# Editing a nanobody against a YCII-related domain-containing protein

The starting design was a 120-residue nanobody modelled against a YCII-related domain-containing protein from Chryseolinea, which it met with all three CDR loops.

Target sequence: MDKKYFVMKLIPPRADFALTMSDAERNVMLQHIEYWKPSLENGKLLVYGPVLDPKGVWGLAIVCVESEDEARALMSKDPALTINTYEMYPMRASVKQ

Starting nanobody: QVQLQESGGGLVQAGGSLRLSCAASGSTDSFFLMGWYRQAPGKQRELLASILINGATYYADSVKDRFTISRDNAKNTVYLQINSLKPEDTAVYYCNSQPYYSSDGQYDYWGQGTQVTVSS

Structure prediction before any mutation:
């Protein structure tokens, strides 16, 4: 089975989102963090976290999966989508063995 | 367990200044996002300023020219310099921590608060 890599960018509703979250927004982002934990444990999620971009924090996830359909299924079930949007792109990756 | 302790409040004349401190102990994850809030009697708690681990800051419009948030990672301490104080700044000031990751299921930590009273 060939491994396929996808980069996912989680785009907040505003540039200062991380600095100004309401209680409801914080709860959604907690659910988002919990959602990705199993994929980190099973190896489908290679790395994820906030990117400390000076123009505004945004979220990064890189997944290693069997198909684009699998990547989209992982992305589409993320609770963060109630207040954020995703961009997803295929990528080539060199990873440590 | 994260613990936050505010200090530096007190009684001050209008136009004066105070420096509030928030010492944090516990998990290093507690230093990801730190914030200062205040609450006057009968009002809702309001966000005044916040600071991320990389130094990025936010200020509420009502205070942005008078208040400065900073952090000292070596001391695990966040500061709020509050200048040109007005009687309407009278409130209890609270420190808040929101870790990126929580091993104990807690993701929102508050200090006990420090009273600031501004007399005319």
């Amino acid at each position: 089975m060939d491994k396929k890599y996808f980069v996912m960018k989680l785009i907040p509703p505003r540039a200062d989102f991380a600095l100004t979250m309401s209680d409801a927004e914080r709860n959604v982002m907690l659910q988002h963090i919990e959602y990705w934990k199993p994929s980190l444990e099973n190896g489908k999620l290679l790395v994820y976290g906030p990117v400390l971009d000076p123009k505004g924090v945004w979220g990064l996830a890189i997944v290693c999966v069997e198909s684009e359909d699998e990547a989209r299924a992982l992305m589409s079930k993320d609770p963060a989508l109630t207040i954020n949007t995703y961009e997803m792109y295929p990528m080539r990756a060199s990873v440590k063995q | 367990q994260v613990q936050l302790q505010e200090s530096g409040g007190g009684l001050v004349q209008a136009g004066g200044s105070l420096r509030l401190s928030c010492a944090a102990s516990g998990s290093t994850d507690s230093f990801f996002l730190m914030g200062w809030y205040r609450q006057a009697p009968g009002k809702q708690r309001e966000l005044l300023a916040s600071i991320l681990i990389n130094g990025a800051t936010y200020y509420a419009d009502s205070v942005k020219d008078r208040f400065t948030i900073s952090r000292d990672n070596a001391k695990n301490t966040v500061y709020l310099q509050i200048n040109s104080l007005k009687p309407e700044d009278t409130a209890v000031y609270y420190c808040n921590s929101q870790p990126y990751y929580s091993s104990d299921g807690q993701y929102d930590y508050w200090g006990q608060g420090t009273q600031v009273t501004v007399s005319s």

Positions are numbered sequentially along each chain, not by an antibody scheme. All structures and outcomes here came from computer prediction, and none from an assay.

The nanobody's L33, S50, L52 and Y58 gathered around target L19, in a short helix, with S50 hydrogen bonding to its backbone. Nanobody F32 and I53 lay against the target's own L52, in a loop. In CDR3, Y100 rested on the target strand at G49 and P50, and Y107 on helical L30. Target R26 touched nanobody Q98, formed a salt bridge with D108 and made a hydrogen bond with framework Y37.

Each design below carried one nanobody edit and was compared with the template, the best design up to that point. An edit was carried forward only if it improved on the template.

## Design 1: S to R at position 103

Changing S to R at position 103, in CDR3, left predicted binding unchanged. Neither the serine nor the arginine made lasting contact with the target, so the added length and positive charge apparently found no partner.

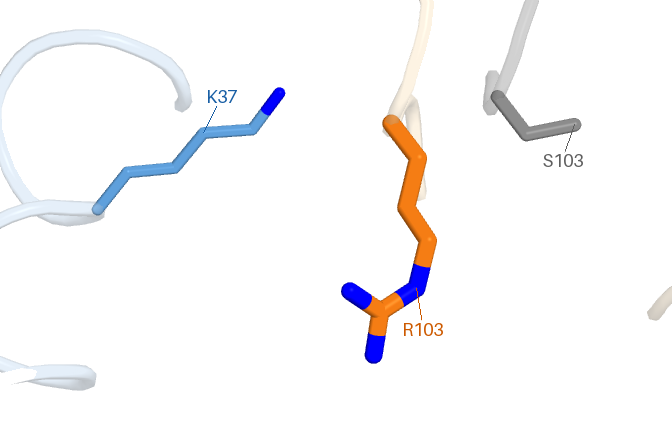
S to R at position 103 near target K37, with the old side chain in gray, the new one in orange and target residues in blue. The close-ups each come from a single predicted structure, whose polar contacts are dashed; the description keeps to bonds found in a majority of the models.

## Design 2: D to Y at position 108

With D to Y at position 108, also in CDR3, predicted affinity held steady. The aspartate's salt bridge to target R26 was gone, while the tyrosine lay against both R26 and L30. The ring's contacts may have made up for the charge pair, or the pair may have contributed little to begin with.

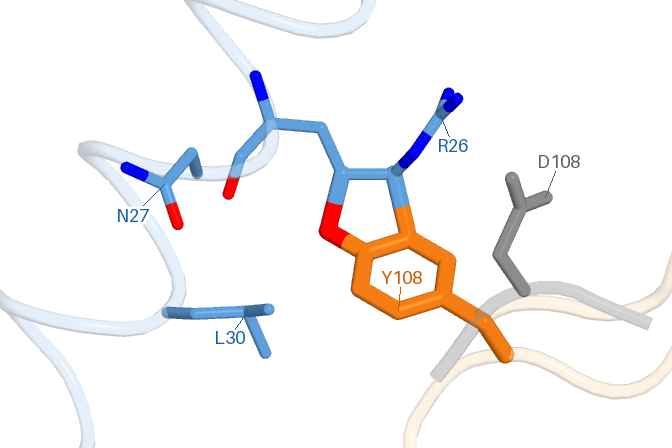
D to Y at position 108, shown with target R26, N27 and L30.

## Design 3: D to G at position 108

Predicted binding was also unchanged by D to G at position 108. Glycine has no side chain, and it kept neither the salt bridge nor any persistent contact with the target. This supported the second reading above: salt bridges often yield little net benefit, because both charges give up favorable interactions with water.

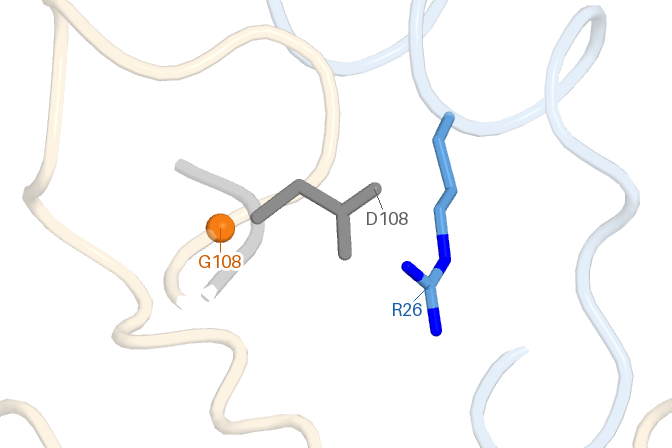
D to G at position 108 beside target R26.

## Design 4: L to Y at position 52

The edit L to Y at position 52, in CDR2, greatly reduced predicted binding. The leucine had nestled against target L19, whereas the tyrosine variant could not be placed reliably on the target. A long, rigid ring with a polar tip probably did not fit the space the leucine had filled.

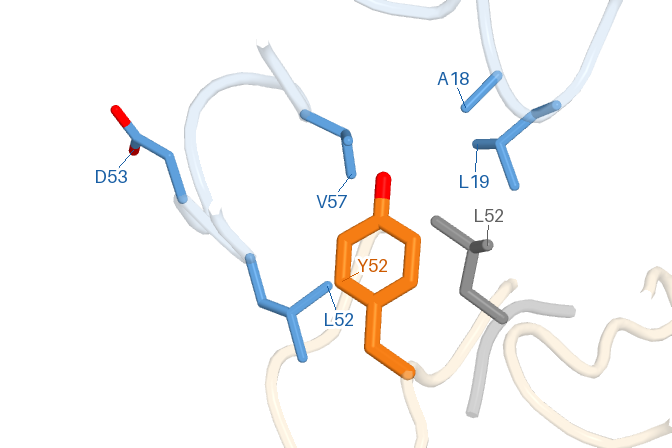
L to Y at position 52 among target A18, L19, L52, D53 and V57.

## Design 5: L to W at position 52

Predicted affinity decreased sharply with L to W at position 52. Again there was no trustworthy arrangement of the two proteins from which to read new contacts. Tryptophan is largely nonpolar but much bulkier than leucine, which suggested that hydrophobic character alone was not enough beside target L19.

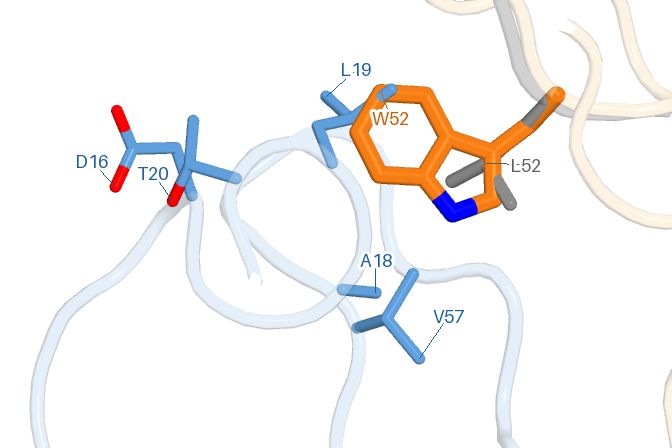
L to W at position 52, laid onto the template's pose, with target D16, A18, L19, T20 and V57.

## Design 6: I to K at position 53

Changing I to K at position 53, in CDR2, reduced predicted binding. The isoleucine had leaned on target L52, and with lysine the placement of the nanobody became uncertain. A flexible, charged side chain was plausibly a poor substitute in a contact between two nonpolar residues.

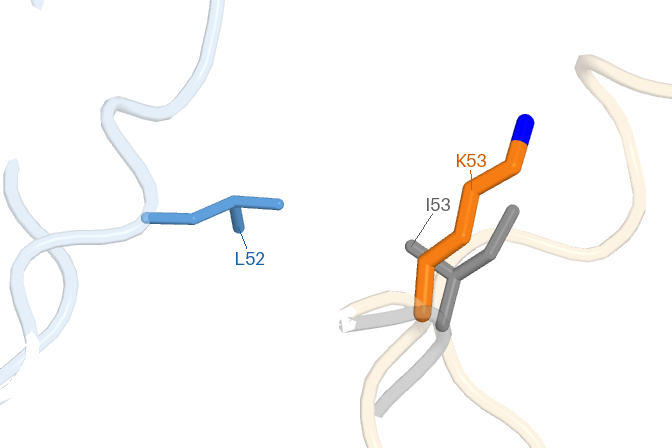
I to K at position 53 next to target L52.

## Design 7: L to I at position 52

After L to I at position 52, predicted affinity stayed about level. Isoleucine kept the contact with target L19, and nanobody L33 picked up one with target A18. The two isomers share their volume and nonpolar character, which probably explains why this swap was tolerated where the rings were not. The starting design remained the template.

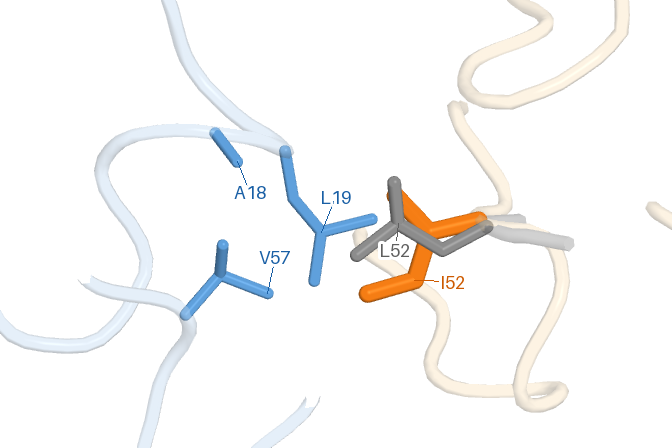
L to I at position 52 with target A18, L19 and V57.

## Design 8: S to V at position 50

Predicted binding was much reduced by S to V at position 50, in CDR2. The serine had both touched target L19 and hydrogen bonded to its backbone, and the valine variant found no dependable position on the target. Valine is branched and has no hydroxyl, so crowding, an unpartnered backbone group or both could have been responsible.

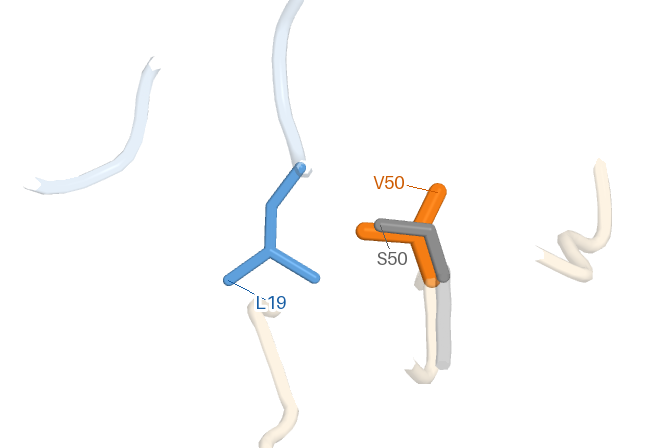
S to V at position 50 beside target L19.

## Design 9: Y to W at position 100

With Y to W at position 100, in CDR3, predicted affinity increased. Tryptophan kept the tyrosine's contacts with target G49 and P50 and extended them to Y48. Glycine leaves a strand's backbone uncovered and proline offers a nonpolar ring, a surface likely to suit a broad aromatic side chain. Elsewhere, nanobody Y107 gained a hydrogen bond to target E34, while Y37 lost its bond to target R26. This design became the template.

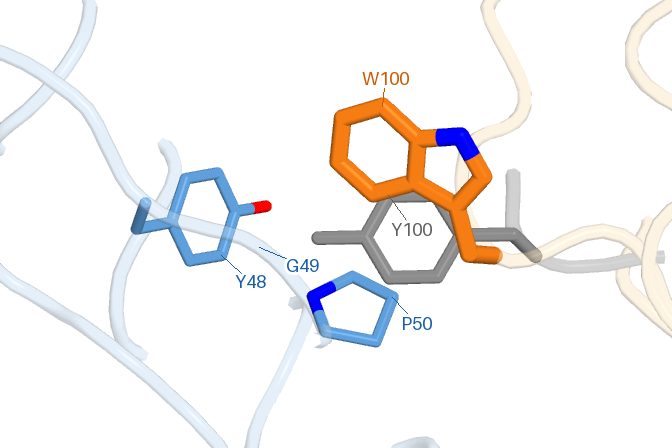
Y to W at position 100 with target Y48, G49 and P50.

## Design 10: I to F at position 51

The edit I to F at position 51, in CDR2, made no real difference to predicted binding. Both side chains only grazed target L19, though contacts shifted around them. Nanobody R45 gained a salt bridge to target D23, L47 met T20, and S50 settled against L19. Meanwhile, nanobody L33 drew away from target L19, and Y107 lost both L30 and its hydrogen bond to E34. These changes may have offset one another, and the edit was dropped.

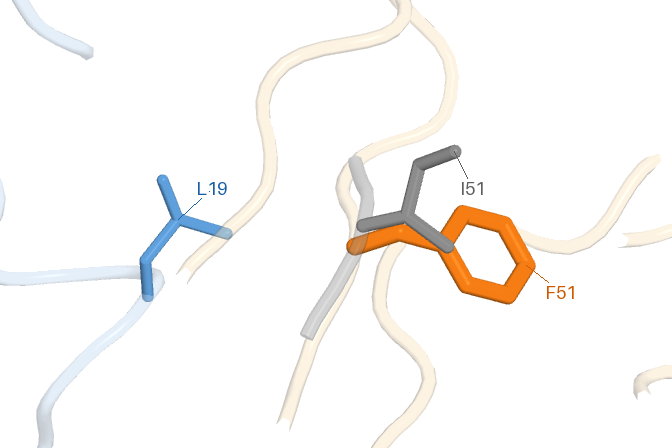
I to F at position 51 near target L19.

## Design 11: S to D at position 50

Predicted affinity decreased steeply with S to D at position 50. The serine had been hydrogen bonding to the backbone of target L19, but the aspartate variant gave no credible complex. Aspartate is polar, yet it is larger than serine, charged and normally unable to donate a hydrogen bond. Together with the valine result, this suggested a tight spot suited to a small, neutral side chain.

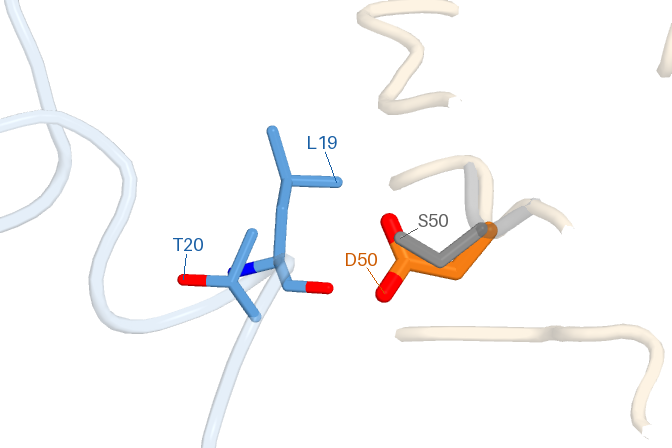
S to D at position 50, laid onto the template's pose, with target L19 and T20.

## Design 12: L to Q at position 52

Changing L to Q at position 52 greatly reduced predicted binding. The leucine's contact with target L19 gave way to an uncertain placement of the whole nanobody. Glutamine is close to leucine in size, so its polar amide was the likelier problem. Across the edits here, the position appeared to need both moderate size and a nonpolar surface.

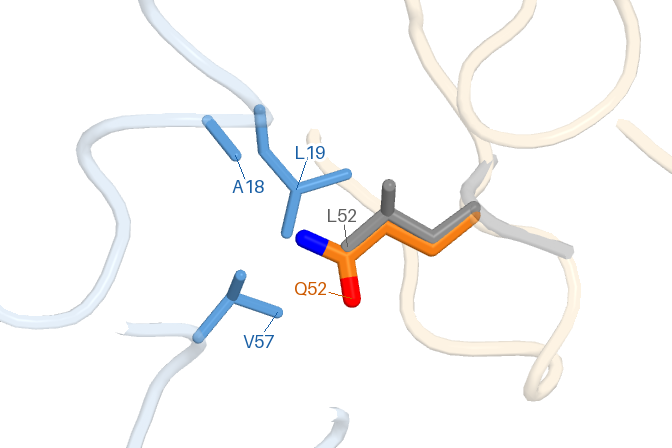
L to Q at position 52 with target A18, L19 and V57.

## Design 13: Y to K at position 58

Predicted binding was improved by Y to K at position 58, in CDR2. The tyrosine had touched target L19 and T20, while the lysine kept only L19, presumably through its hydrocarbon stem. In CDR3, Y101 gained contacts with target K37 and Y48. Nanobody S50 and Y107 lost hydrogen bonds to target L19 and K37, respectively, and N54 lost touch with target L52.

The local contacts did not explain the gain, though a slimmer side chain may have let the nanobody settle differently. The result also suggested that the S50 hydrogen bond was not essential in itself. This design, carrying W100 and K58, became the template.

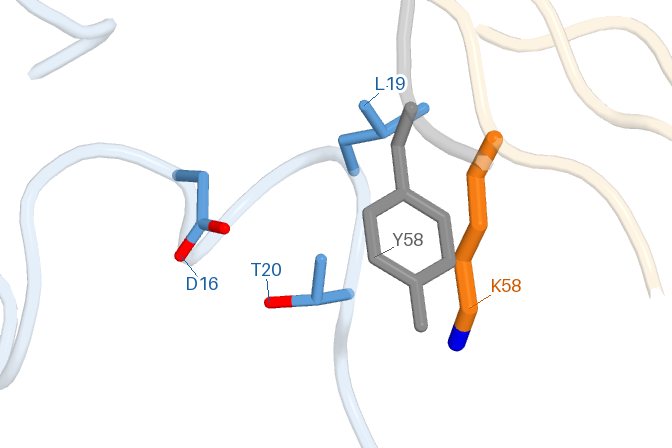
Y to K at position 58 with target D16, L19 and T20.

## Design 14: Y to G at position 101

With Y to G at position 101, in CDR3, predicted affinity decreased by a wide margin. The tyrosine had spanned target I33 and K37 on a helix and Y48 on a strand, whereas glycine merely brushed I33. Removing the ring probably left that patch uncovered and may also have loosened the loop.

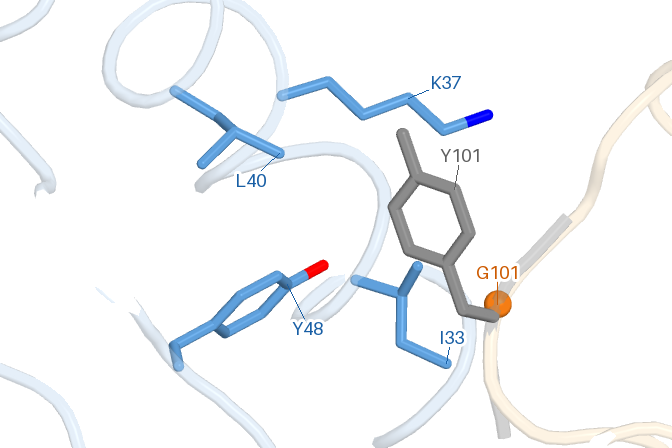
Y to G at position 101 among target I33, K37, L40 and Y48.

## Design 15: Y to Q at position 101

The edit Y to Q at position 101 reduced predicted binding. Glutamine held none of the tyrosine's contacts with target I33, K37 and Y48. A flexible polar side chain apparently could not stand in for a flat ring among these largely hydrocarbon surfaces, so the template kept Y101.

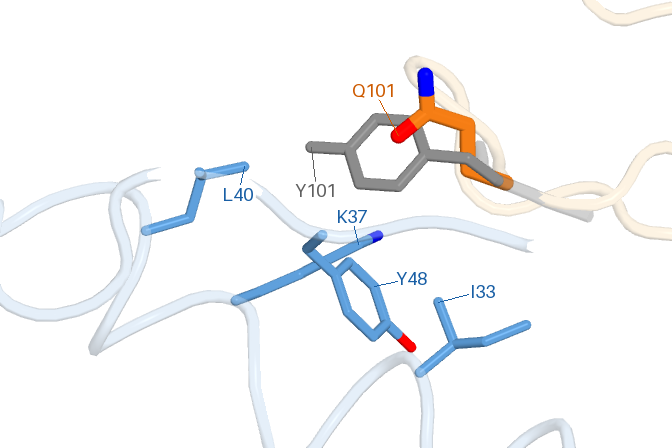
Y to Q at position 101 among target I33, K37, L40 and Y48.

## Design 16: S to R at position 103

On the template carrying W100 and K58, S to R at position 103 increased predicted affinity. Arginine, like serine, only skimmed target K37, but nanobody W100 gained a contact with target I33. The benefit may therefore have been indirect, through the set of the CDR3 loop. The same edit had been neutral in the starting design, so its value depended on the surrounding sequence. R103 joined the template.

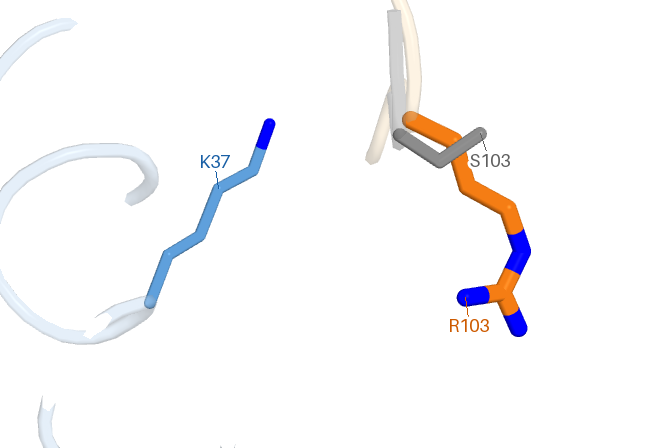
S to R at position 103 near target K37.

## Design 17: I to Y at position 53

Predicted binding was reduced by I to Y at position 53. Tyrosine still touched target L52, and nanobody F32 now did too. However, nanobody W100 and Y101 both lost target I33, which Y107 met instead. The larger ring may have nudged the nanobody and unseated CDR3. Neither lysine nor tyrosine had matched the compact, nonpolar isoleucine, which stayed.

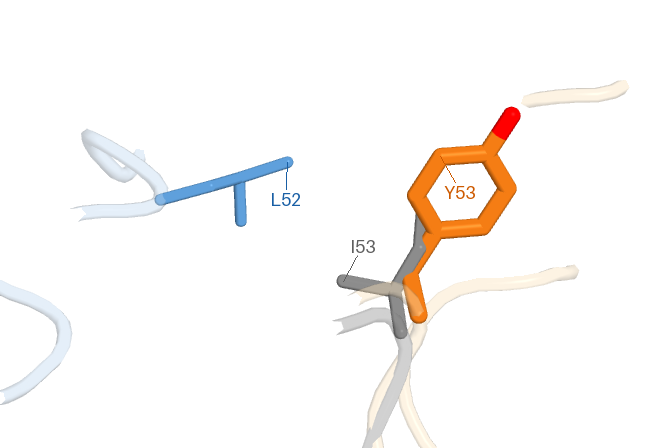
I to Y at position 53 next to target L52.

## Design 18: L to M at position 33

With L to M at position 33, in CDR1, predicted affinity decreased. The leucine had only grazed target A18 and L19, and methionine made fuller contact with L19. Yet nanobody W100 again lost target I33 while Y107 gained it. A closer local fit may have come at the expense of CDR3, and the edit was not kept.

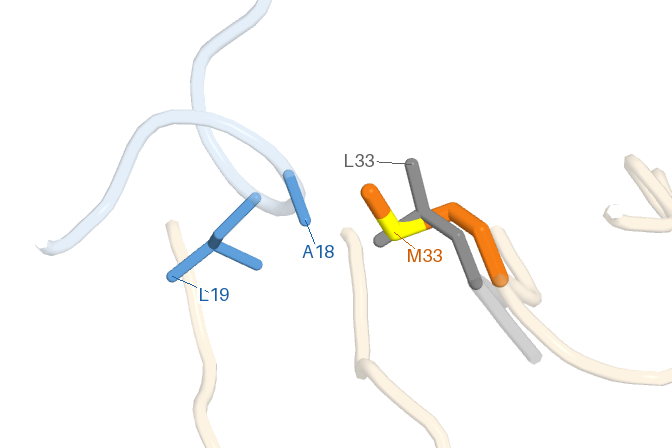
L to M at position 33 with target A18 and L19.

## The final design

The best overall was design 16, which combined Y to W at position 100, Y to K at position 58 and S to R at position 103. Its predicted binding was greatly improved over the start, and its interface was modelled with confidence.

Final nanobody: QVQLQESGGGLVQAGGSLRLSCAASGSTDSFFLMGWYRQAPGKQRELLASILINGATKYADSVKDRFTISRDNAKNTVYLQINSLKPEDTAVYYCNSQPWYSRDGQYDYWGQGTQVTVSS

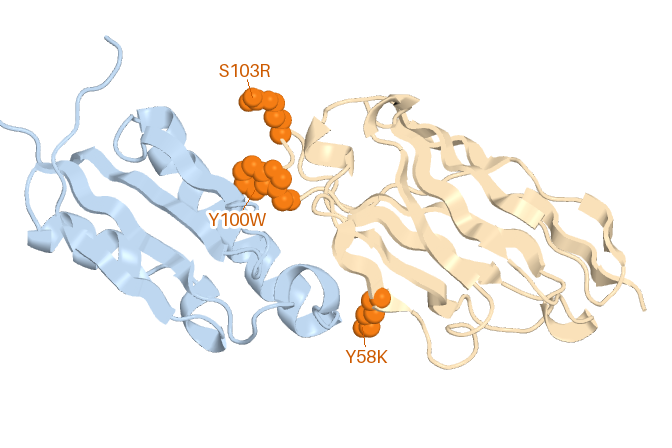
The whole final complex, with the target in pale blue, the nanobody in pale orange and the side chains that differ from the start as orange spheres.

## What this target wants from a binder

The predictions favored a close fit in two regions. Around target A18, L19 and L52, they favored a medium-sized aliphatic side chain at nanobody position 52 (L or I), isoleucine at 53 and a small serine at 50. Lysine did better than tyrosine at 58, and leucine better than methionine at 33.

Across target I33, K37, Y48, G49 and P50, they favored aromatic rings, with tryptophan at nanobody position 100 and tyrosine at 101. Arginine at 103 helped once W100 and K58 were present.

Other nanobody residues supported the final interface but were never edited, so their preferences remained unknown. F32 lay against target A18 and P50, Q98 touched R26, and the S102 backbone hydrogen bonded to K37. Y107 rested on target L30 and hydrogen bonded to E34 and, through a backbone bond, to R26. The salt bridge from nanobody D108 to target R26 persisted, although it had appeared dispensable in the starting design.

The predictions argued against rings or a polar amide at nanobody position 52, branching or negative charge at 50, lysine or tyrosine at 53, and removal of the ring at 101. They also disfavored new contacts around target L19 or L52 that came with W100 slipping off target I33.